# Fitting a nanobody to the charged end of a helix

A surface rich in glutamate and lysine is awkward to bind. Its charges are comfortable in water, so a binder that covers them must replace the hydrogen bonds they lose while finding enough nonpolar surface to rest against. This site on a DUF211 domain-containing protein from a Thermoproteota archaeon poses that problem at the end of a helix and on the surface beside it.

Target sequence: MLLGLSSNSKEDSNKKISITRLVFDVVKPHKPDIVELSEAIAKLNGVKRVDIDVKDYDSNIERLRLVTVGDSLDLEIIKKTIKEYGGNVASLDGVSTLGESEEEK

Starting nanobody: QVQLQESGGGSVQPGGSLTLSCAASGYTEDLLAMGWFRQAPGKENEGVAAIYLVAGGTTYADSVKGRFTISRDNAKDTVYLRMNSLKPEDTAIYYCASSEDGGFWDGENLYWGQGTQVTVSS

Modelled complex:
């Protein structure tokens, strides 16, 4: 009896997978600017840091390397925020994933 | 599908204030942004201000930063543009616009209102 209770809680926690970093290649119009976009993403749950570098641009668009770092990052919510601000994710260029113990999160 | 109705335009002296409003109706549940463009006589249409309906952020044209404020009524599909310290160069037809597809400032794939005139003159 006692073994079952601890094992059940432990097993649920052992199955948690946490995305801790996402790297996007993004194409967007010049406005809104990357400061405004970075602030919008930084407000999302789990996001601890946002780094945006402009890699190239022309008169109409800019191409960004956009890095998000945090805990349990939600890929779909981050992509939706990028889209809302007029960006298109051209590719997902990097992912870091942490297998978490039952005591984290 | 989405109809936009502006109100609040009019004439005012330089330094004055006006507040425009835009009510969205129809199928509004997928809107991602709302905001304002303006077109002065003989000039191209330009973006003025936008509010992002999910994220909650606001953006402004450089020419209006610090003077104009965009906001929304959380209970209704209505956005407002409070325009302070108005100048003659703010004279234009102001159009409400909204987006379902993301973006706003490139002017593409927007729903448009019919426009309201703002005139700033002595």
């Amino acid at each position: 009896m006692l073994l079952g209770l601890s094992s059940n809680s432990k097993e649920d926690s052992n199955k948690k997978i946490s995305i801790t970093r996402l790297v996007f290649d993004v194409v967007k119009p010049h406005k809104p600017d990357i400061v405004e976009l970075s602030e919008a993403i930084a407000k999302l749950n789990g996001v601890k840091r946002v780094d945006i570098d402009v890699k190239d641009y022309d008169s109409n668009i800019e191409r960004l390397r956009l890095v998000t770092v945090g805990d349990s990052l939600d890929l779909e919510i981050i992509k939706k925020t990028i889209k809302e601000y007029g960006g298109n994710v051209a590719s997902l260029d990097g992912v870091s994933t942490l297998g978490e113990s039952e005591e984290e999160k | 599908q989405v109809q936009l109705q502006e109100s609040g335009g009019g004439s005012v002296q330089p330094g004055g204030s006006l507040t425009l409003s835009c009510a969205a109706s129809g199928y509004t549940e997928d809107l991602l942004a709302m905001g304002w463009f303006r077109q002065a006589p003989g000039k191209e249409n330009e973006g003025v201000a936008a509010i992002y309906l999910v994220a909650g952020g606001t953006t402004y044209a450089d020419s209006v930063k610090g003077r104009f404020t965009i906001s929304r009524d959380n209970a209704k599909d209505t956005v407002y543009l409070r325009m302070n310290s108005l100048k003659p160069e703010d004279t234009a037809i102001y159009y409400c616009a909204s987006s379902e597809d993301g973006g706003f400032w490139d002017g593409e794939n927007l729903y448009w209102g019919q426009g309201t005139q703002v005139t700033v003159s002595s």

All structures and outcomes here are computed predictions, with no measured affinities behind them. Residues are numbered sequentially along each chain, without an antibody numbering scheme.

In the starting model, the binder's CDR2 loop hydrogen bonds to target Glu84 through the backbone of Leu53, Val54 and Ala55. Binder Tyr52 lies against target Pro32, Glu84 and Tyr85, while Trp105, in CDR3, covers target Lys31 and Pro32. Each candidate is made from the incumbent, the best design so far, and compared with it.

## CDR2 and its neighbours around target Glu84

How does changing valine 54 to aspartate and alanine 55 to tyrosine affect binding?

Result: The predicted impact is strongly negative. Both original residues bond to target Glu84, and the candidate has no reliable bound arrangement. Aspartate may repel the glutamate, and tyrosine may be too large for the space, but their effects cannot be separated.

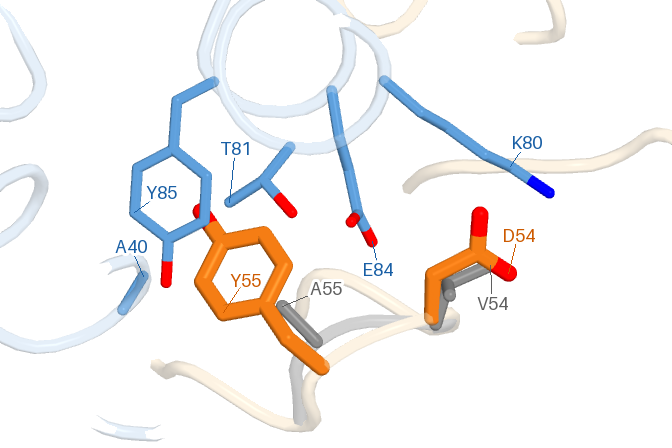
Valine 54 to aspartate and alanine 55 to tyrosine are overlaid on the incumbent's pose near target Lys80, Glu84 and Tyr85, with old side chains gray, new ones orange and target residues blue. In every panel, a dashed line is a polar contact in that particular model; the text counts only contacts that most of the models share.

Imagine that the only substitution is alanine 55 to serine. How does affinity compare?

Result: Predicted affinity is much higher, and this candidate becomes the incumbent. Ser55 keeps the backbone hydrogen bond to target Glu84 and adds one from its side chain, while binder Val54 gains contact with target Ile77. A hydroxyl probably suits this spot because it gives the carboxylate a partner with little extra bulk.

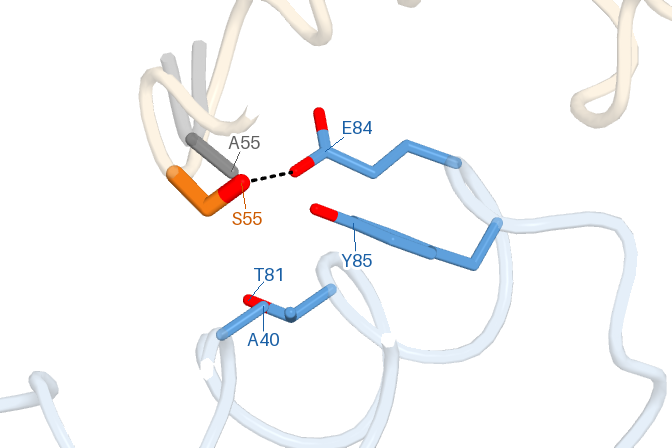
Alanine 55 to serine is shown with target Ala40, Thr81, Glu84 and Tyr85.

Is a candidate with leucine 53 to phenylalanine and aspartate 106 to leucine better, worse or the same?

Result: Better, by prediction, and both substitutions are carried forward. Position 53 keeps its backbone bond to target Glu84. In CDR3, Leu106 rests on target Pro29, a nonpolar pairing where aspartate had no lasting contact. The gain comes although binder Leu32 and Gly103 lose contacts with target Glu84, and Tyr52 with target Pro32. Neither substitution can be credited alone.

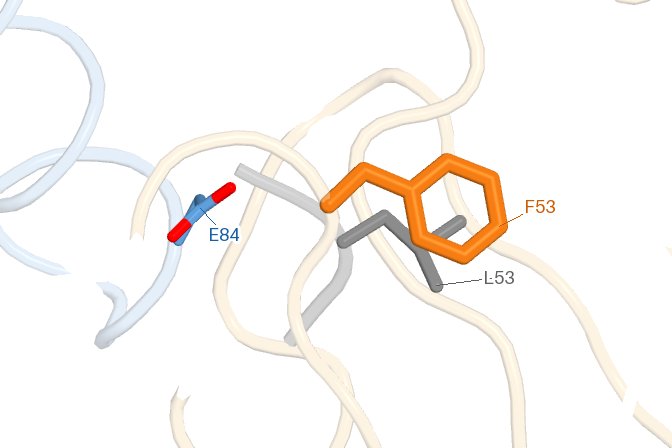
Leucine 53 to phenylalanine is shown beside target Glu84.

What is the effect of tyrosine 52 to lysine together with serine 55 to asparagine?

Result: Very unfavourable in the model, which finds no convincing way to seat the binder. The candidate gives up both the ring lying against target Glu84 and Tyr85 and the hydroxyl bonded to Glu84. Lysine's positive charge apparently does not compensate.

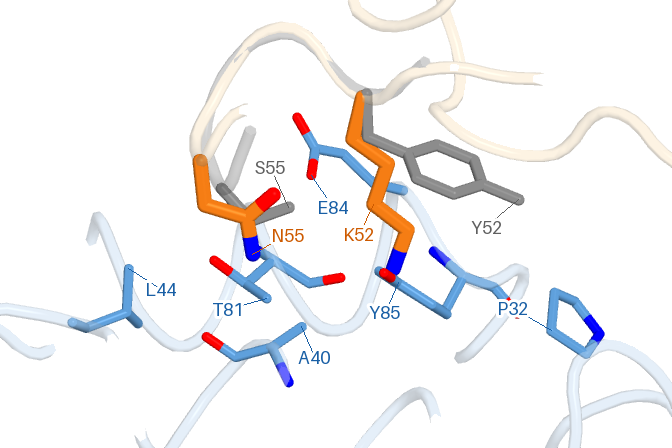
Tyrosine 52 to lysine and serine 55 to asparagine are overlaid on the incumbent's pose near target Pro32, Glu84 and Tyr85.

Does serine 55 to phenylalanine, with leucine 106 to phenylalanine, make a stronger binder?

Result: No, it is predicted to be far weaker, and its placement is uncertain. Ser55 sits against target Thr81 and Glu84, where a phenyl ring would probably crowd the helix and cannot replace the hydroxyl's bond. Swapping the leucine that touches target Pro29 may also contribute.

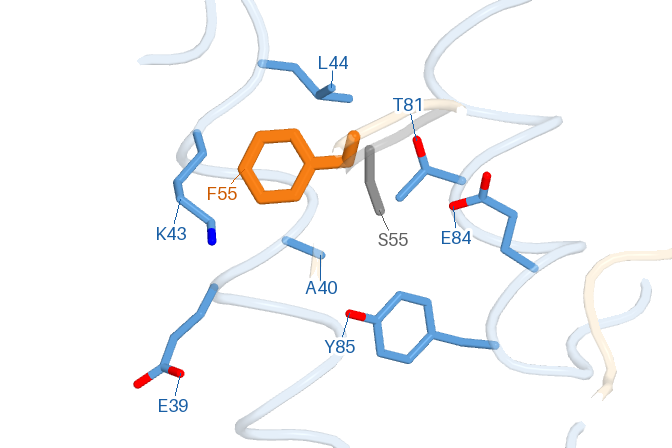
Serine 55 to phenylalanine is overlaid on the incumbent's pose among target Ala40, Thr81, Glu84 and Tyr85.

## Where CDR2 and CDR3 flank the helix

What impact do glycine 57 to serine and aspartate 101 to threonine have?

Result: Negative, the prediction says. In CDR2, Gly57 only grazes target Tyr85, and serine adds faint contacts with target Ala40 and Lys43. Position 101, in CDR3, stays at the fringe of target Lys83. Binder Gly103 regains a backbone bond to target Glu84, but Thr59 loses its hydrogen bond and packing with target Glu36, which may be the greater cost.

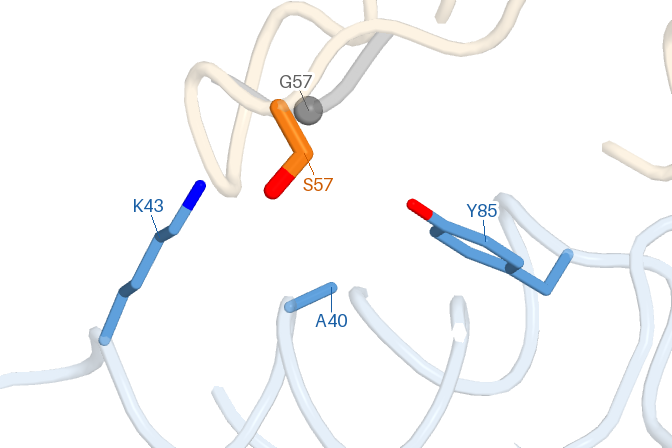
Glycine 57 to serine is shown with target Ala40, Lys43 and Tyr85.

Suppose a candidate carries valine 54 to aspartate and glycine 102 to alanine. Where does its affinity fall?

Result: Far below the incumbent's, as computed, with no dependable pose. Val54 had nestled against target Ile77, Lys80 and Glu84, while Gly102 skimmed the helix end. Both candidates with Asp54 fare badly, which suggests that an acid is unwelcome beside Glu84, though neither isolates it.

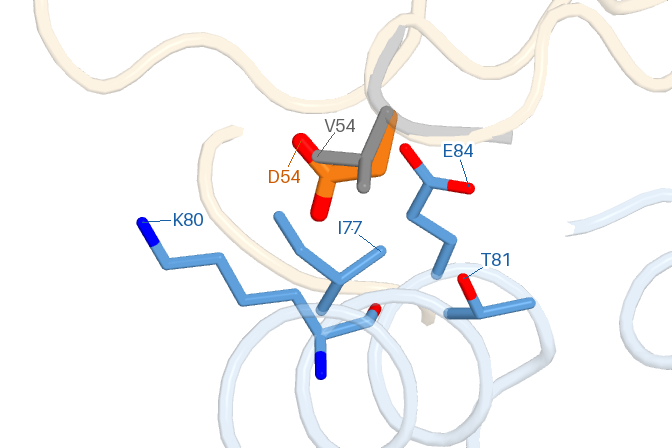
Valine 54 to aspartate is overlaid on the incumbent's pose near target Ile77, Lys80, Thr81 and Glu84.

Is phenylalanine 53 to serine better, worse or the same?

Result: About the same in predicted binding, so Phe53 stays. The bond to target Glu84 survives, and its reliance on backbone probably explains the tolerance. Elsewhere, binder Leu32 gains contact with target Glu84 and Tyr60 bonds to target Lys31, while Val54 leaves target Ile77.

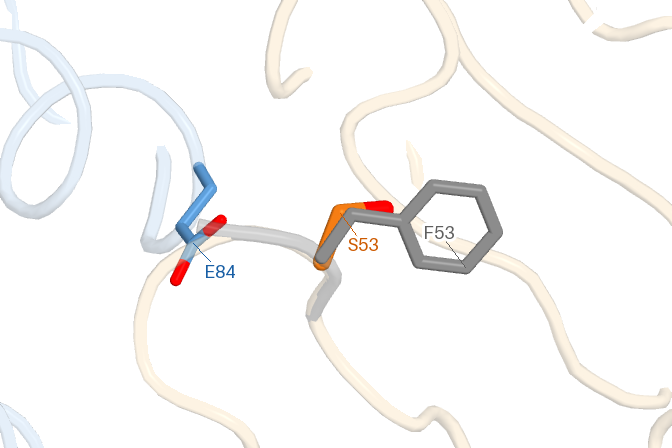
Phenylalanine 53 to serine is shown beside target Glu84.

## The loops around target Lys83

How does binding respond to glycine 102 to glutamine?

Result: Unfavourably, in the model. Glycine only brushes target Lys83, Glu84 and Gly86, whereas glutamine settles against Lys83 and Gly86. The added contact does not explain the decline. Perhaps CDR3 needs a backbone shape that glycine adopts more easily.

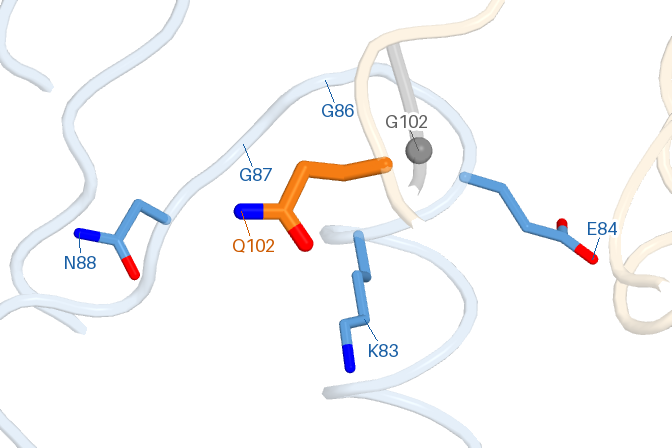
Glycine 102 to glutamine is shown with target Lys83, Glu84, Gly86 and Asn88.

Does leucine 32 to tyrosine strengthen binding?

Result: No, binding is expected to weaken. This CDR1 leucine leans on target Lys83, while tyrosine makes only glancing contact with target Lys80 and Glu84. Binder Asp101 gains a salt bridge to Lys83, which seems insufficient to offset the lost packing.

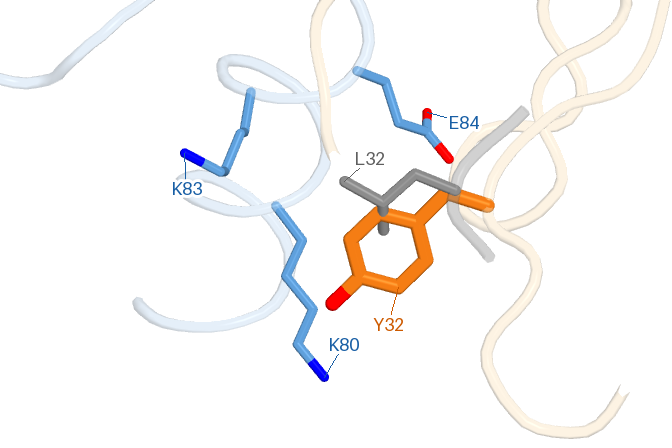
Leucine 32 to tyrosine is shown with target Lys80, Lys83 and Glu84.

What is the impact of pairing phenylalanine 53 to tyrosine with glycine 102 to glutamine?

Result: Negative, according to the prediction. Tyr53 retains the backbone bond to target Glu84, and Gln102 now just reaches target Lys83. Glutamine alone gives a similar outcome, so it is the likelier cause.

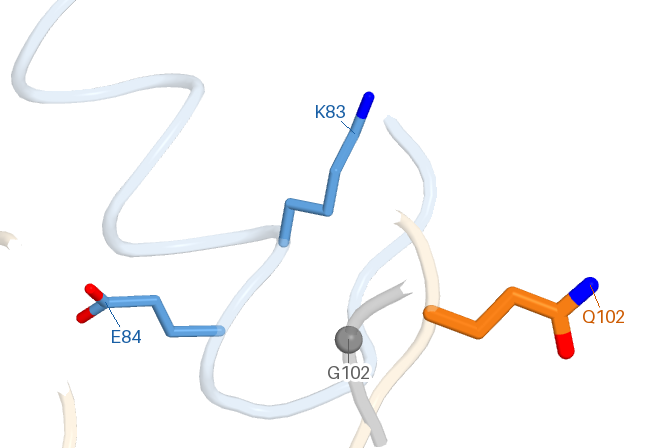
Glycine 102 to glutamine is shown beside target Lys83 and Glu84.

Picture the incumbent with just aspartate 101 to glycine. How does its affinity compare?

Result: Modelled affinity is comparable, and Asp101 is kept. Either residue has only marginal contact with target Lys83, so the opposite charges appear to gain little from being near each other.

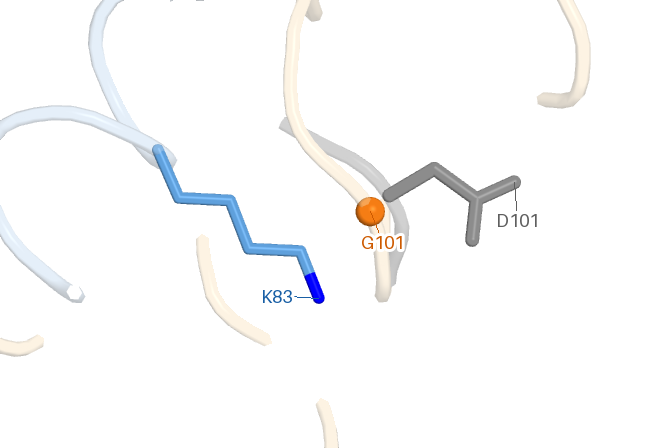
Aspartate 101 to glycine is shown beside target Lys83.

Does glycine 102 to aspartate leave the binder better, worse or the same?

Result: Much worse, by prediction. Aspartate keeps only a light touch on target Lys83. Binder Leu32 also loses its packing on that lysine, as does Thr59 on target Glu36. Losing glycine may strain the loop, and a negative charge near target Glu84 could explain why aspartate costs more than glutamine.

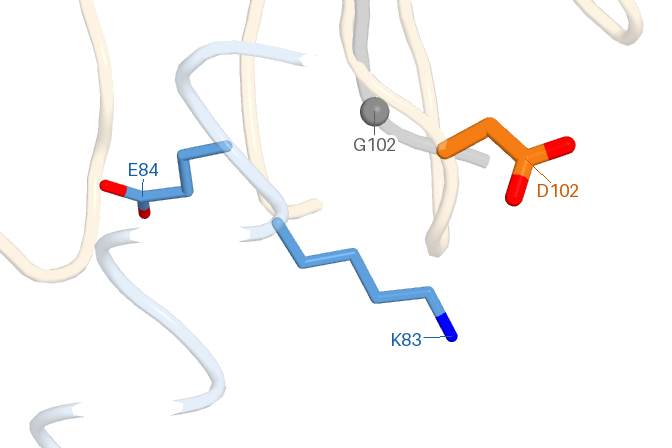
Glycine 102 to aspartate is shown with target Lys83 and Glu84.

What effect follows from serine 55 to asparagine plus glycine 102 to tyrosine?

Result: Computed binding suffers greatly, and no trustworthy complex emerges. Larger residues replace both the serine bonded to target Glu84 and the glycine at the helix end. Crowding at either is plausible, but the blame cannot be divided.

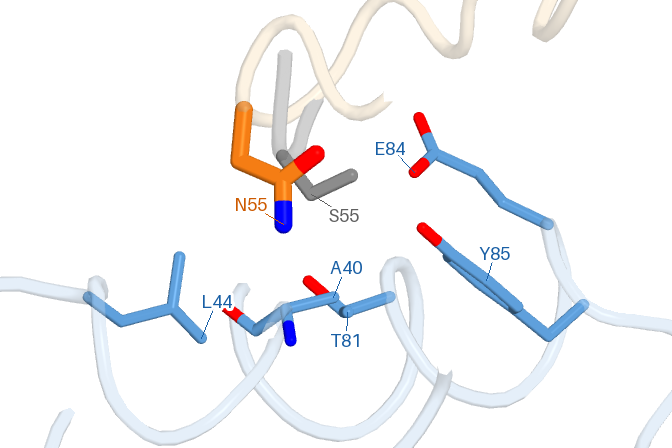
Serine 55 to asparagine is overlaid on the incumbent's pose near target Ala40, Thr81, Glu84 and Tyr85.

## CDR1 and the CDR3 edge

Does alanine 33 to valine give a stronger binder?

Result: Yes, it is predicted to be stronger, and it becomes the incumbent. The CDR1 alanine has no stable contact, whereas valine reaches target Glu84, probably filling a small gap. Binder Leu32 also meets Glu84, and Gly102 forms a backbone-to-backbone hydrogen bond with target Gly86, although Val54 loses target Ile77.

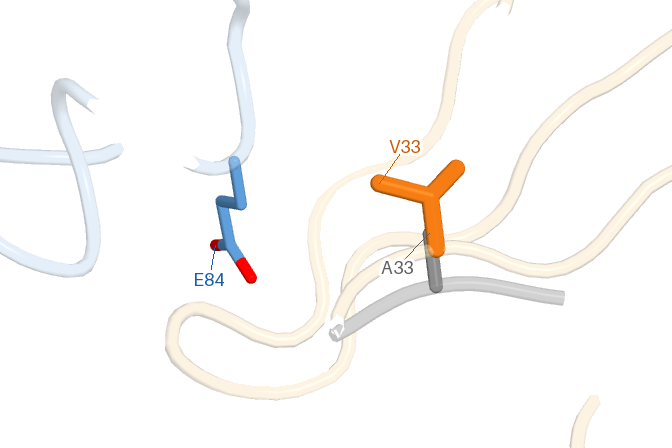
Alanine 33 to valine is shown beside target Glu84.

How does leucine 106 to serine affect binding?

Result: The predicted impact is negligible, and Leu106 remains. Serine gives up the contact with target Pro29, and the hydrogen bonds from binder Thr59 to target Glu36 and from Gly102 to target Gly86 disappear. The contacts do not explain why these losses cost so little.

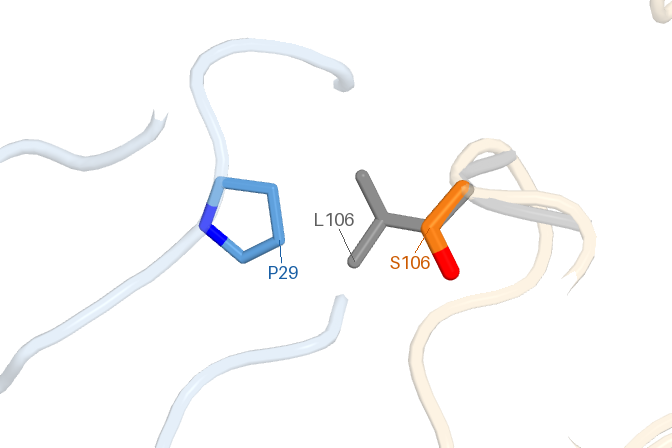
Leucine 106 to serine is shown beside target Pro29.

## The whole interface

The best design combines alanine 33 to valine, leucine 53 to phenylalanine, alanine 55 to serine and aspartate 106 to leucine. It is predicted to bind far better than the starting nanobody, with a confidently modelled interface.

Final sequence: QVQLQESGGGSVQPGGSLTLSCAASGYTEDLLVMGWFRQAPGKENEGVAAIYFVSGGTTYADSVKGRFTISRDNAKDTVYLRMNSLKPEDTAIYYCASSEDGGFWLGENLYWGQGTQVTVSS

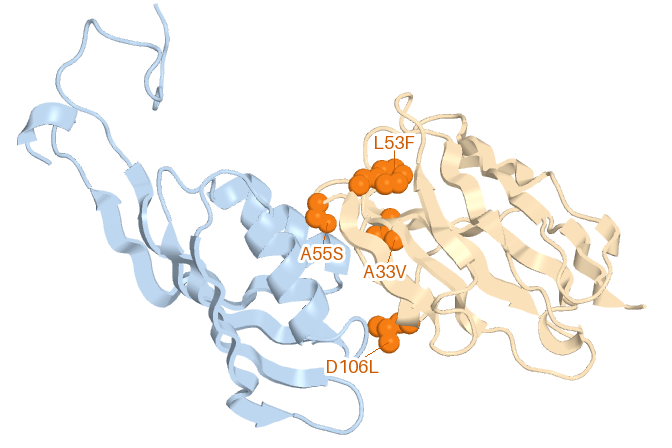
The final complex is shown with the target pale blue, the binder pale orange and the side chains that differ from the start as orange spheres.

The predictions favour a binder that surrounds target Glu84. The backbone of binder residues 53 to 55 supplies hydrogen bonds, a small hydroxyl at 55 adds another, and Leu32, Val33, Tyr52 and Val54 pack around the glutamate. Serine at 55 and valine at 33 have the clearest support, since each improves predicted binding by itself. Binder Thr59 and Trp105 extend the interface over target Lys31, Pro32 and Glu36, though neither is varied.

The models also favour glycine at binder position 102 and leucine over tyrosine at 32, while 53, 101 and 106 each tolerate a much smaller residue. They argue against glutamine and especially aspartate at 102. On the less direct evidence of paired substitutions, they also discourage an acid at 54, anything bulkier than serine at 55, and losing the aromatic ring at 52.